# Minibinder substitutions against a Halobacteriales histone acetyltransferase

The target was a histone acetyltransferase from unclassified Halobacteriales, possibly a single domain of it.

Target sequence: MTDRLPVGGVQPSQPYVDATRLRSALSWFDADDPSYDPIPVIRLGEHDAAAARLDEPLDRPVALDGHTRALLAHLAGAETLRVERAEPDPALELDLDLYAECVGWCREAGVTRISDLVGRVVSPETFEREWIEQCHASPLYTGSEE

Starting binder: MKKKKKIKMSPKQLIKIYKRFLEDYNSNPEKNNTKIRYDAHDFFRDAIIEMLGLDNYEELEKLLKE

Structure prediction before any mutation:
């Protein structure tokens, strides 16, 4: 079920945007017709184990994916994002503990809303070095996000 | 599963997006002192120049005044 949330009401789960992905999205993104797939979000603070990993309470949904298109929607002047709620489901294998750790890293980097990604568009090499390797080094990483 | 329309943004839309990027980028000057932020600016500018078919950023700056 698709919904809409204020752009400033969504917490990113990654502190960077890959420049190659951004360039590709610029080629297909329609600023006047929201044709992008909805942003998958989850209310991480409602899940006790994951919420306990956060230094501060989180009352905003967390974007699980779609940071590039969310950034472009913001830059195109959107006041709201098209979202869909992801539900934790063993069949889907959502790793809420890892997402809580990712949110913590975003907060430490000063990334608490989509607009904070504006200055964090990086080369694929930097994205790999500064983000992917950080995730893979976490004890919480299981390799399921290949 | 998901079907997406392949629509190329107009030059007008690209300029609008770039102006918004600059507005947001410049509104946080204390963050502008890092290599990551300088690189992000350069990547975005160069992408817009390429997509508009411009030869240089002097041409881009001219379009931004409109």
């Amino acid at each position: 079920m698709t919904d809409r949330l204020p752009v400033g009401g969504v917490q990113p789960s990654q502190p960077y945007v890959d420049a190659t992905r951004l360039r590709s999205a610029l080629s297909w993104f329609d600023a006047d017709d929201p044709s992008y797939d909805p942003i998958p979000v989850i209310r991480l603070g409602e899940h006790d184990a994951a919420a306990a990993r956060l230094d501060e309470p989180l009352d905003r949904p967390v974007a699980l994916d779609g940071h590039t298109r969310a950034l472009l929607a913001h830059l195109a002047g959107a006041e709201t994002l098209r979202v869909e709620r992801a539900e934790p489901d063993p069949a889907l294998e959502l790793d809420l503990d890892l997402y809580a750790e990712c949110v913590g890293w975003c907060r430490e980097a000063g990334v608490t809303r989509i607009s904070d990604l504006v200055g964090r568009v990086v080369s694929p090499e930097t994205f790999e070095r500064e983000w992917i390797e950080q995730c893979h080094a976490s004890p919480l990483y299981t390799g399921s996000e290949e | 599963m998901k079907k997406k329309k392949k629509i190329k943004m107009s030059p007008k839309q690209l300029i609008k997006i770039y102006k918004r990027f600059l507005e947001d980028y410049n509104s946080n000057p204390e963050k502008n002192n890092t290599k990551i932020r300088y690189d992000a600016h350069d990547f975005f500018r160069d992408a817009i120049i390429e997509m508009l078919g411009l030869d240089n950023y002097e041409e881009l700056e001219k379009l931004l005044k409109e």

All structures here were computer models, and every effect on binding was predicted from those modelled interfaces rather than measured.

## Along helix 2

M51Y was predicted to be neutral, so the starting design remained the incumbent. The binder's M51, in helix 2, lay against target R23 and L26. Tyrosine kept both contacts, reached target S27 and hydrogen-bonded to the R23 backbone. A buried hydroxyl has to give up water, which may have cancelled the benefit of the new contacts.

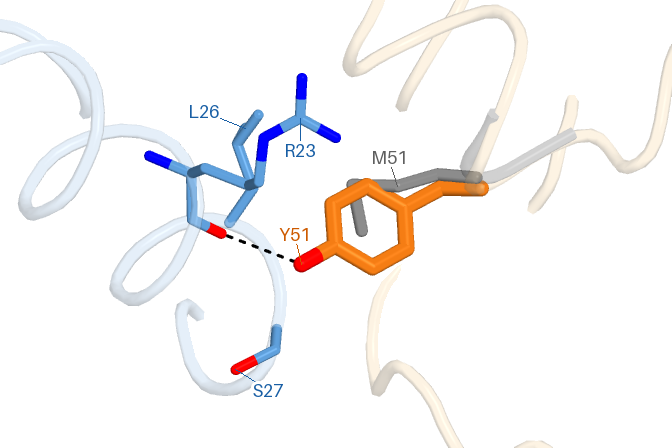
M51Y beside target R23, L26 and S27, with the old side chain gray, the new one orange and target residues blue. The close-ups each come from a single predicted structure, whose polar contacts are dashed; the discussion ignores those that don't recur across predictions.

I36V left predicted affinity about the same and was not kept. Valine retained isoleucine's contacts with target Y16 and R120 and added V122. Binder A40 gained a backbone hydrogen bond to target V121, while binder M51 lost touch with target R23. Either branched aliphatic residue seemed adequate here.

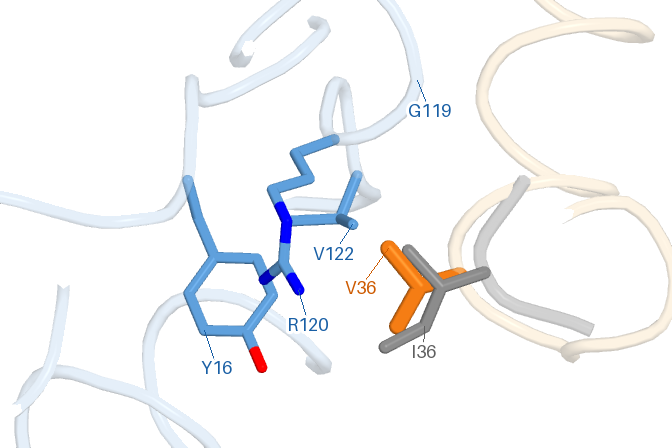
I36V with target Y16, G119, R120 and V122.

K6R+A47L+E50N also came out neutral in the prediction, and the incumbent stayed. In the N-terminal loop, arginine met target W28, where lysine had had no stable partner. In helix 2, leucine rested on target R23 and L26, which alanine had only grazed, but E50N removed a salt bridge to R23. Gains and losses may have offset each other, though this variant alone could not show that.

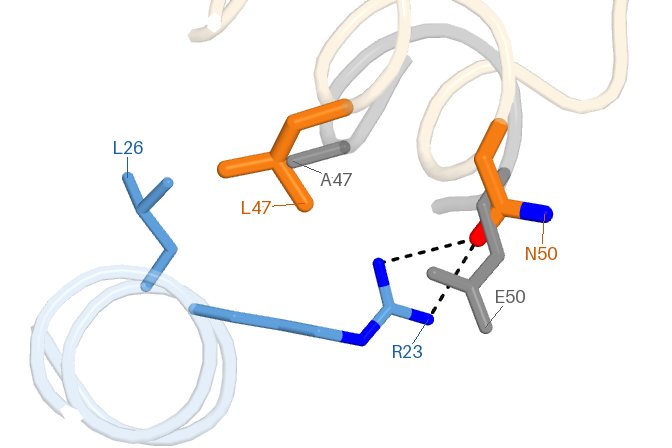
A47L and E50N with target R23 and L26.

## Helix 1 and the N-terminal loop

I17E was predicted to be deleterious and was dropped. The helix 1 isoleucine had covered target L75 and A76, whereas glutamate touched only L75. The binder shifted, picking up some contacts but losing those from its M9, R20 and F21 to target L26, L75 and V118, respectively. The likely problem was a carboxylate on a nonpolar patch with no charge to pair with.

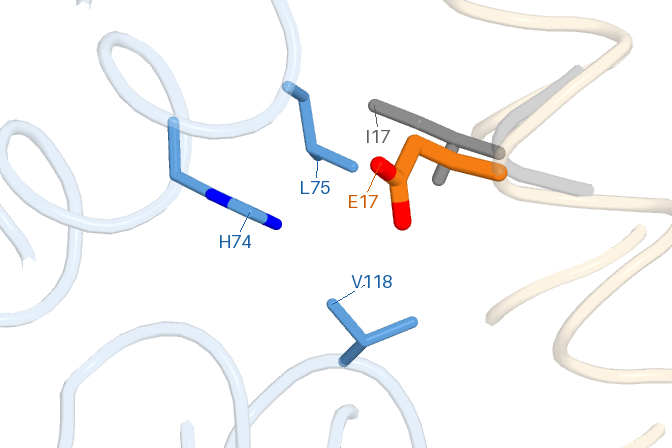
I17E with target H74, L75 and V118, the old binder superimposed on the new pose.

R20H made no appreciable difference to predicted affinity and was set aside. Like the arginine one turn along from binder I17, histidine leaned on target L75, and it added a hydrogen bond to that residue's backbone. Elsewhere, binder R37 lost contact with target G119. The positive charge at position 20 appeared dispensable.

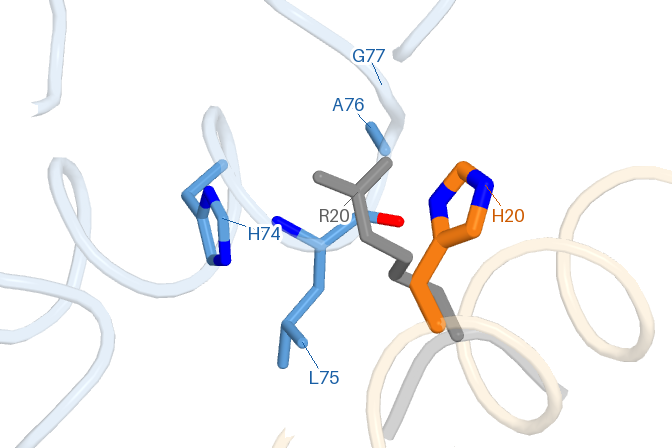
R20H with target H74, L75, A76 and G77.

K8A was predicted to be neutral, again leaving the incumbent in place. Lysine and alanine each only brushed target S27 from the N-terminal loop, so shortening the side chain removed little. A new contact between binder Q13 and target A31 brought no evident benefit.

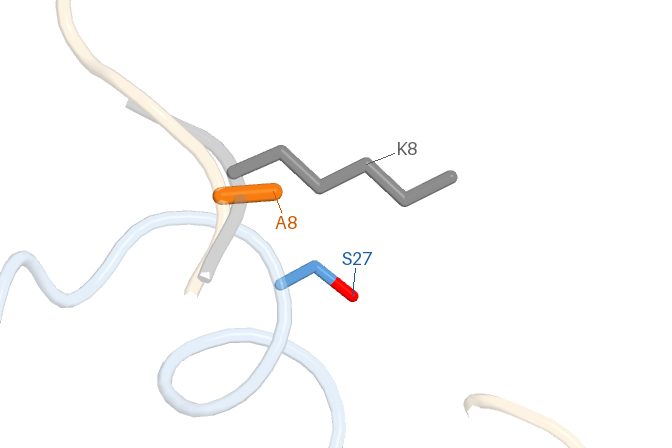
K8A near target S27.

## The two ends of helix 2 and their neighbors

A47L on its own gave higher predicted affinity and became the incumbent. Leucine again reached across to target R23 and L26, probably filling space that alanine had left empty. Arginine's long aliphatic stem can serve as a packing surface, much like the neighboring leucine. Since the same substitution had been neutral alongside K6R and E50N, one or both of those apparently offset it. The lost salt bridge was the more obvious suspect, but neither was tested alone.

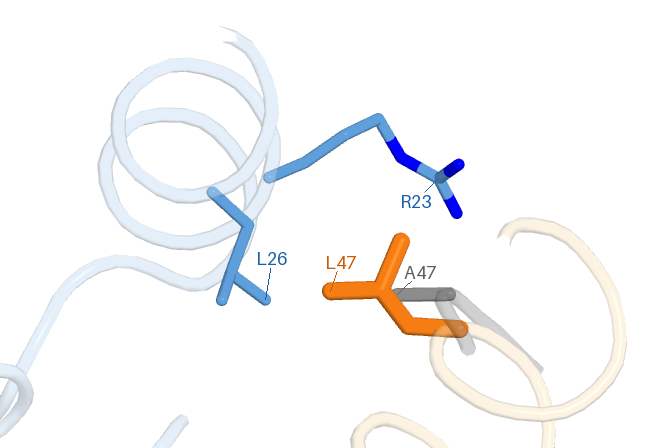
A47L with target R23 and L26.

With F21I+D24Y+I36F, predicted affinity was lower, and the variant was discarded. In helix 1, I21 kept phenylalanine's contact with target V118 and added L75, while Y24 stayed on V118 but lost aspartate's hydrogen bond to target H74. In helix 2, F36 extended beyond target Y16 to V122 and T126. The pose moved, separating binder A40 from target G119 and binder L47 from target L26. The missing hydrogen bond or the added bulk could have been responsible, and no single substitution could be blamed.

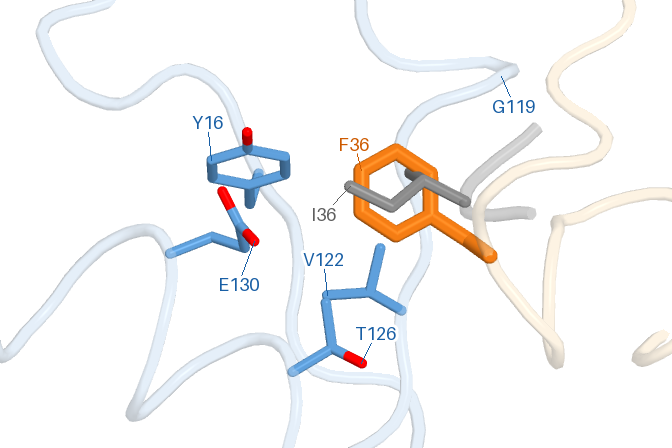
I36F with target Y16, G119, V122, T126 and E130.

M51F was predicted to be beneficial and was carried forward with A47L. In this incumbent, methionine touched only target L26, whereas phenylalanine spanned R23, L26 and S27. Binder K8, M9 and F21 also gained contacts with target D30, A31 and L75, respectively. Tyrosine had covered the same three residues without a gain, which suggested a preference for a ring with no hydroxyl. However, tyrosine had been tried before A47L was present, so the comparison was imperfect.

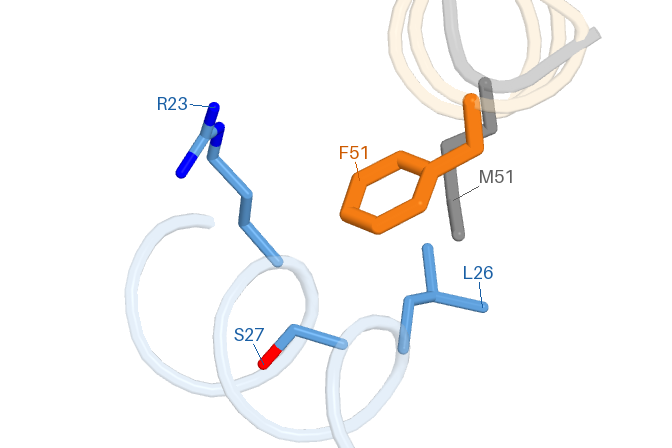
M51F with target R23, L26 and S27.

## The target's V118 to V121 stretch and the binder loops

K5P+N28L+A40S raised predicted affinity, and all three substitutions entered the incumbent. P5 barely reached target R23, where lysine had made no lasting contact. In the loop between the helices, N28 had skimmed target S115 and D116, and leucine settled on V118 instead. In helix 2, serine preserved alanine's packing against target G119, R120 and V121 while hydrogen-bonding to the backbone of V118, R120 and V121. A small hydroxyl is well suited to exposed backbone, but the new leucine contact was also a plausible contributor, and the credit could not be divided.

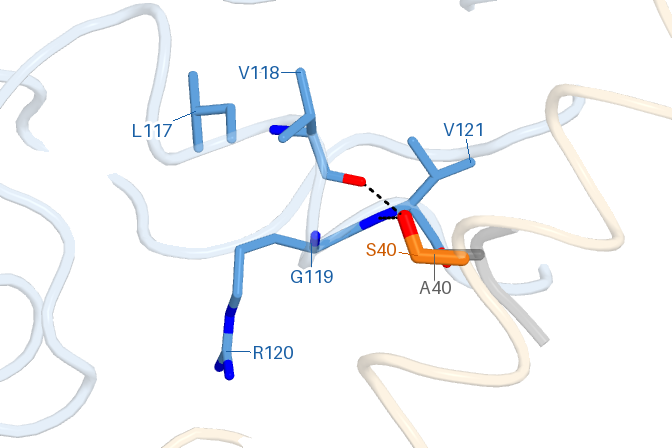
A40S with target L117, V118, G119, R120 and V121.

M9F+K19R+D39E was predicted to be deleterious and was not adopted. M9, in the N-terminal loop, had touched target L26, F29 and A31, but phenylalanine retained only L26. Position 19 in helix 1 had no steady partner as either lysine or arginine. In helix 2, D39 had grazed target V121, and glutamate added only faint contacts with S123 and T126. Binder F21 also lost target L75, and binder F51 lost target S27. A rigid ring fitting less well than flexible methionine was a reasonable explanation, though M9F was not isolated.

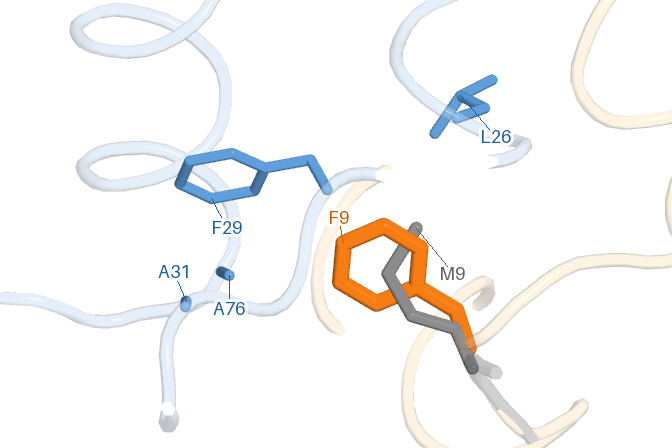
M9F with target L26, F29, A31 and A76.

For S40I, predicted affinity was far lower, so serine stayed. Isoleucine still sat on target G119, R120 and V121 and even reached V122, but all of serine's hydrogen bonds to the backbone disappeared. Binder F21, D24 and F43 lost contacts too, and new ones from the binder's K31 and N32 did not compensate. Alanine had been accommodated here without a hydroxyl, so the penalty probably reflected crowding by a branched side chain as well as lost hydrogen bonds.

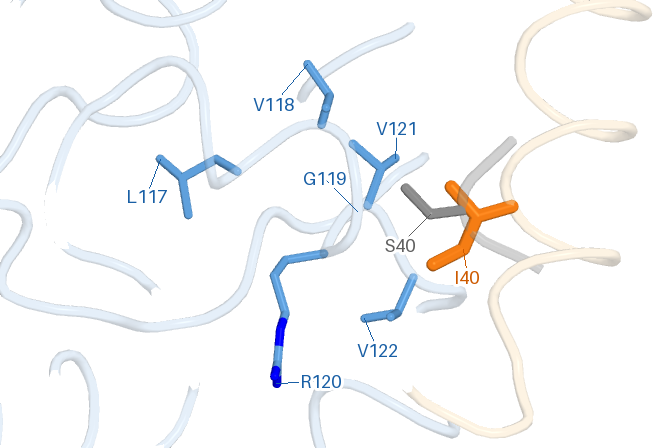
S40I with target L117, V118, G119, R120, V121 and V122.

Y25L was neutral in the prediction and did not displace the incumbent. Both side chains met target V118 from helix 1, although binder D24 lost its contact with target S115. A nonpolar surface seemed sufficient at position 25, with no need for the ring or hydroxyl.

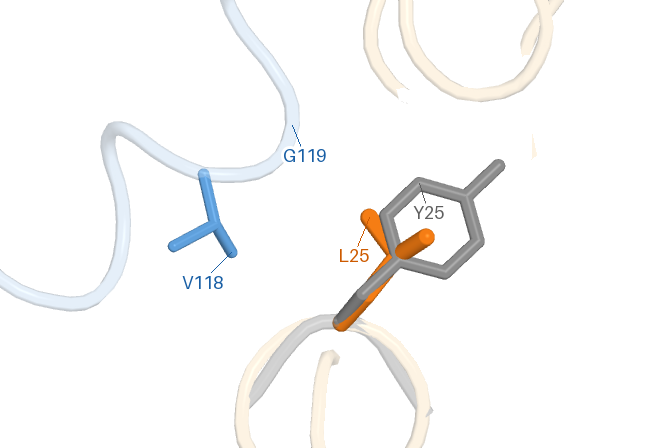
Y25L with target V118 and G119.

I7T+Y25L+D39E likewise left predicted affinity unchanged and was not retained. In the N-terminal loop, threonine traded isoleucine's packing on target S27 for a hydrogen bond to the target L26 backbone. L25 again sat on target V118, and E39, like aspartate, scarcely touched target V121. Tolerance of D39E here made it a less likely cause of the earlier loss with M9F+K19R+D39E.

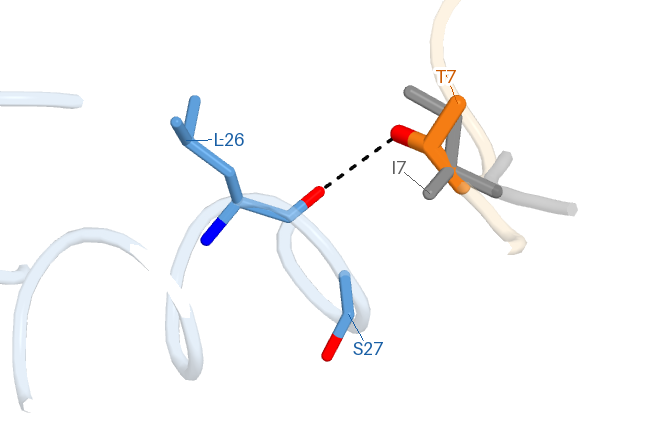
I7T with target L26 and S27.

## Around the rim of the interface

F43E was predicted to be neutral, and phenylalanine was kept. The helix 2 ring had covered target A19, V121, V122 and S123, while glutamate held on to just A19 and V121. The contacts did not explain why this cost so little. Perhaps the carboxylate could stay in water here more easily than at position 17.

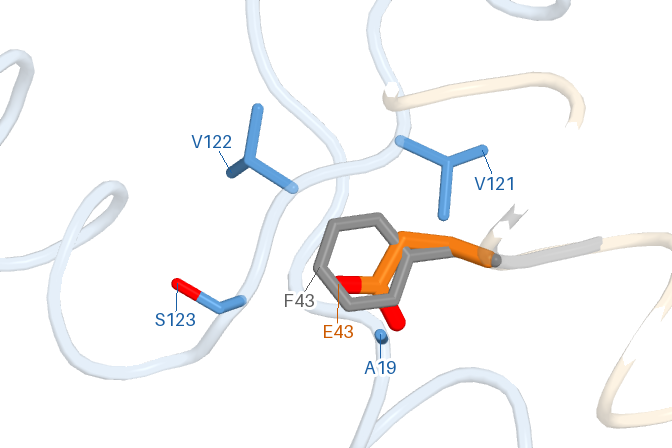
F43E with target A19, V121, V122 and S123.

N32Q produced no real change in predicted affinity and was passed over. From the loop between the helices, asparagine had only just reached target A109 and G110. The longer glutamine hydrogen-bonded to the backbone of target G110 and D116 and lay against G110 and R120. Exposed hydrogen bonds often just replace bonds to water, and ordering a flexible side chain has its own cost, which may explain the lack of gain.

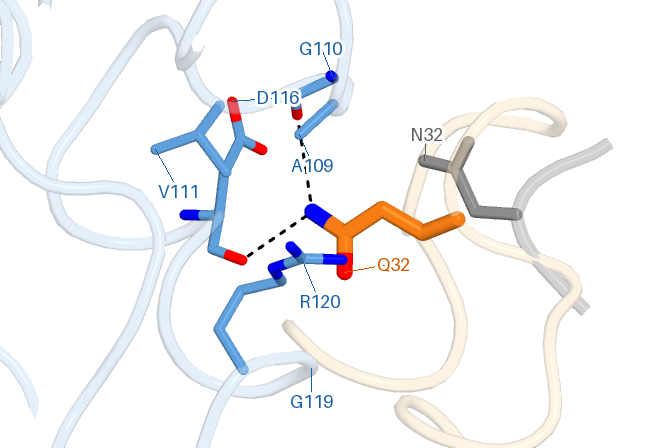
N32Q with target A109, G110, V111, D116, G119 and R120.

K8R+I17M+Y25F was predicted to be neutral, so the incumbent stood. R8 preserved the contact with target D30, and F25 the one with target V118. Methionine kept isoleucine's hold on target L75 and A76 and extended to L26 and L72. Meanwhile, binder M9 and L47 both lost target L26, and M9 lost target A31, so packing seemed to be redistributed more than increased. Set beside I17E, this suggested that position 17 needed nonpolar character more than one exact shape.

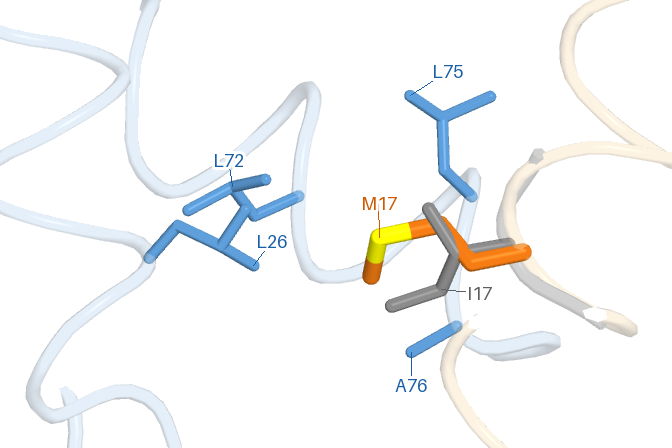
I17M with target L26, L72, L75 and A76.

Predicted affinity held level with I7A+Q13H+F43L, which was not taken forward. A7 gave up isoleucine's packing on target S27, only brushing it and L26. In helix 1, H13 maintained glutamine's hydrogen bond to target D32 and added a contact with target A31. L43 kept target V121 and V122 but lost A19 and S123. This agreed with the earlier tolerance at binder positions 7 and 43.

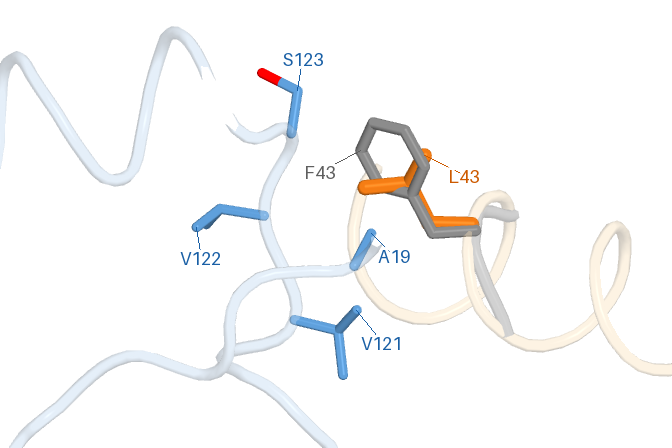
F43L with target A19, V121, V122 and S123.

K16R was predicted to be neutral and was left out. The helix 1 lysine had made only glancing contact with target L75 and A76, and arginine barely met L75. Exchanging two positive side chains with so little involvement offered no obvious route to a gain.

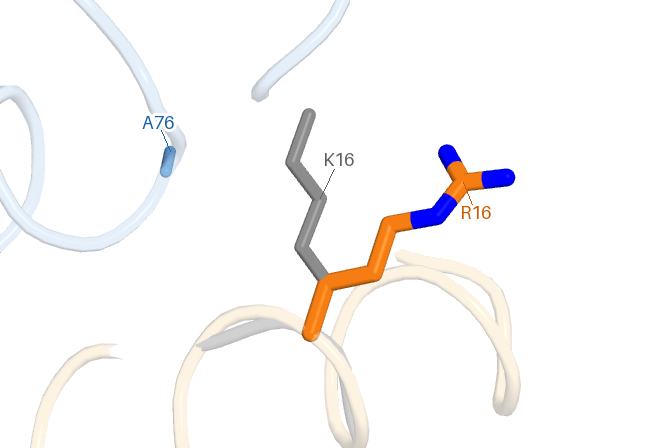
K16R near target A76.

## The whole interface

The best design overall carried K5P+N28L+A40S+A47L+M51F. Its predicted affinity was much higher than that of the starting binder, and its interface was modelled with confidence.

Final binder: MKKKPKIKMSPKQLIKIYKRFLEDYNSLPEKNNTKIRYDSHDFFRDLIIEFLGLDNYEELEKLLKE

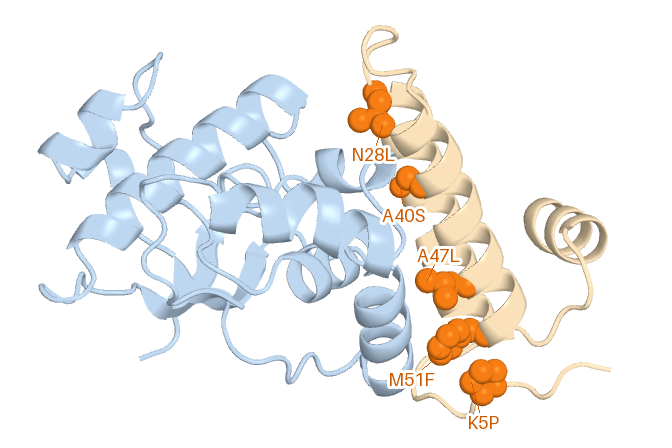
The final complex, with the target pale blue, the binder pale orange and side chains that differ from the start shown as orange spheres.

The predictions favored substantial nonpolar side chains against target L22, R23, L26 and S27, with leucine at binder position 47 and phenylalanine at 51. Binder F44, never varied, linked target L22 to L75. Around target L75 and A76, position 17 suited isoleucine or methionine, while binder F21, Y25 and L28 clustered on target V118. Against the target backbone from V118 to V121, position 40 called for a small residue, with serine supplying hydrogen bonds in the best design.

Binder M9 and the polar pairs from binder D24 to target H74 and binder E50 to target R23 looked worth preserving, though the evidence came only from combined substitutions. Positions 7, 8, 16, 20, 32 and 43 tolerated the replacements tried, and extra hydrogen bonds at the edges brought no predicted gain. The clearest things to avoid, according to the models, were a negative charge at position 17 and a bulky, branched side chain at position 40.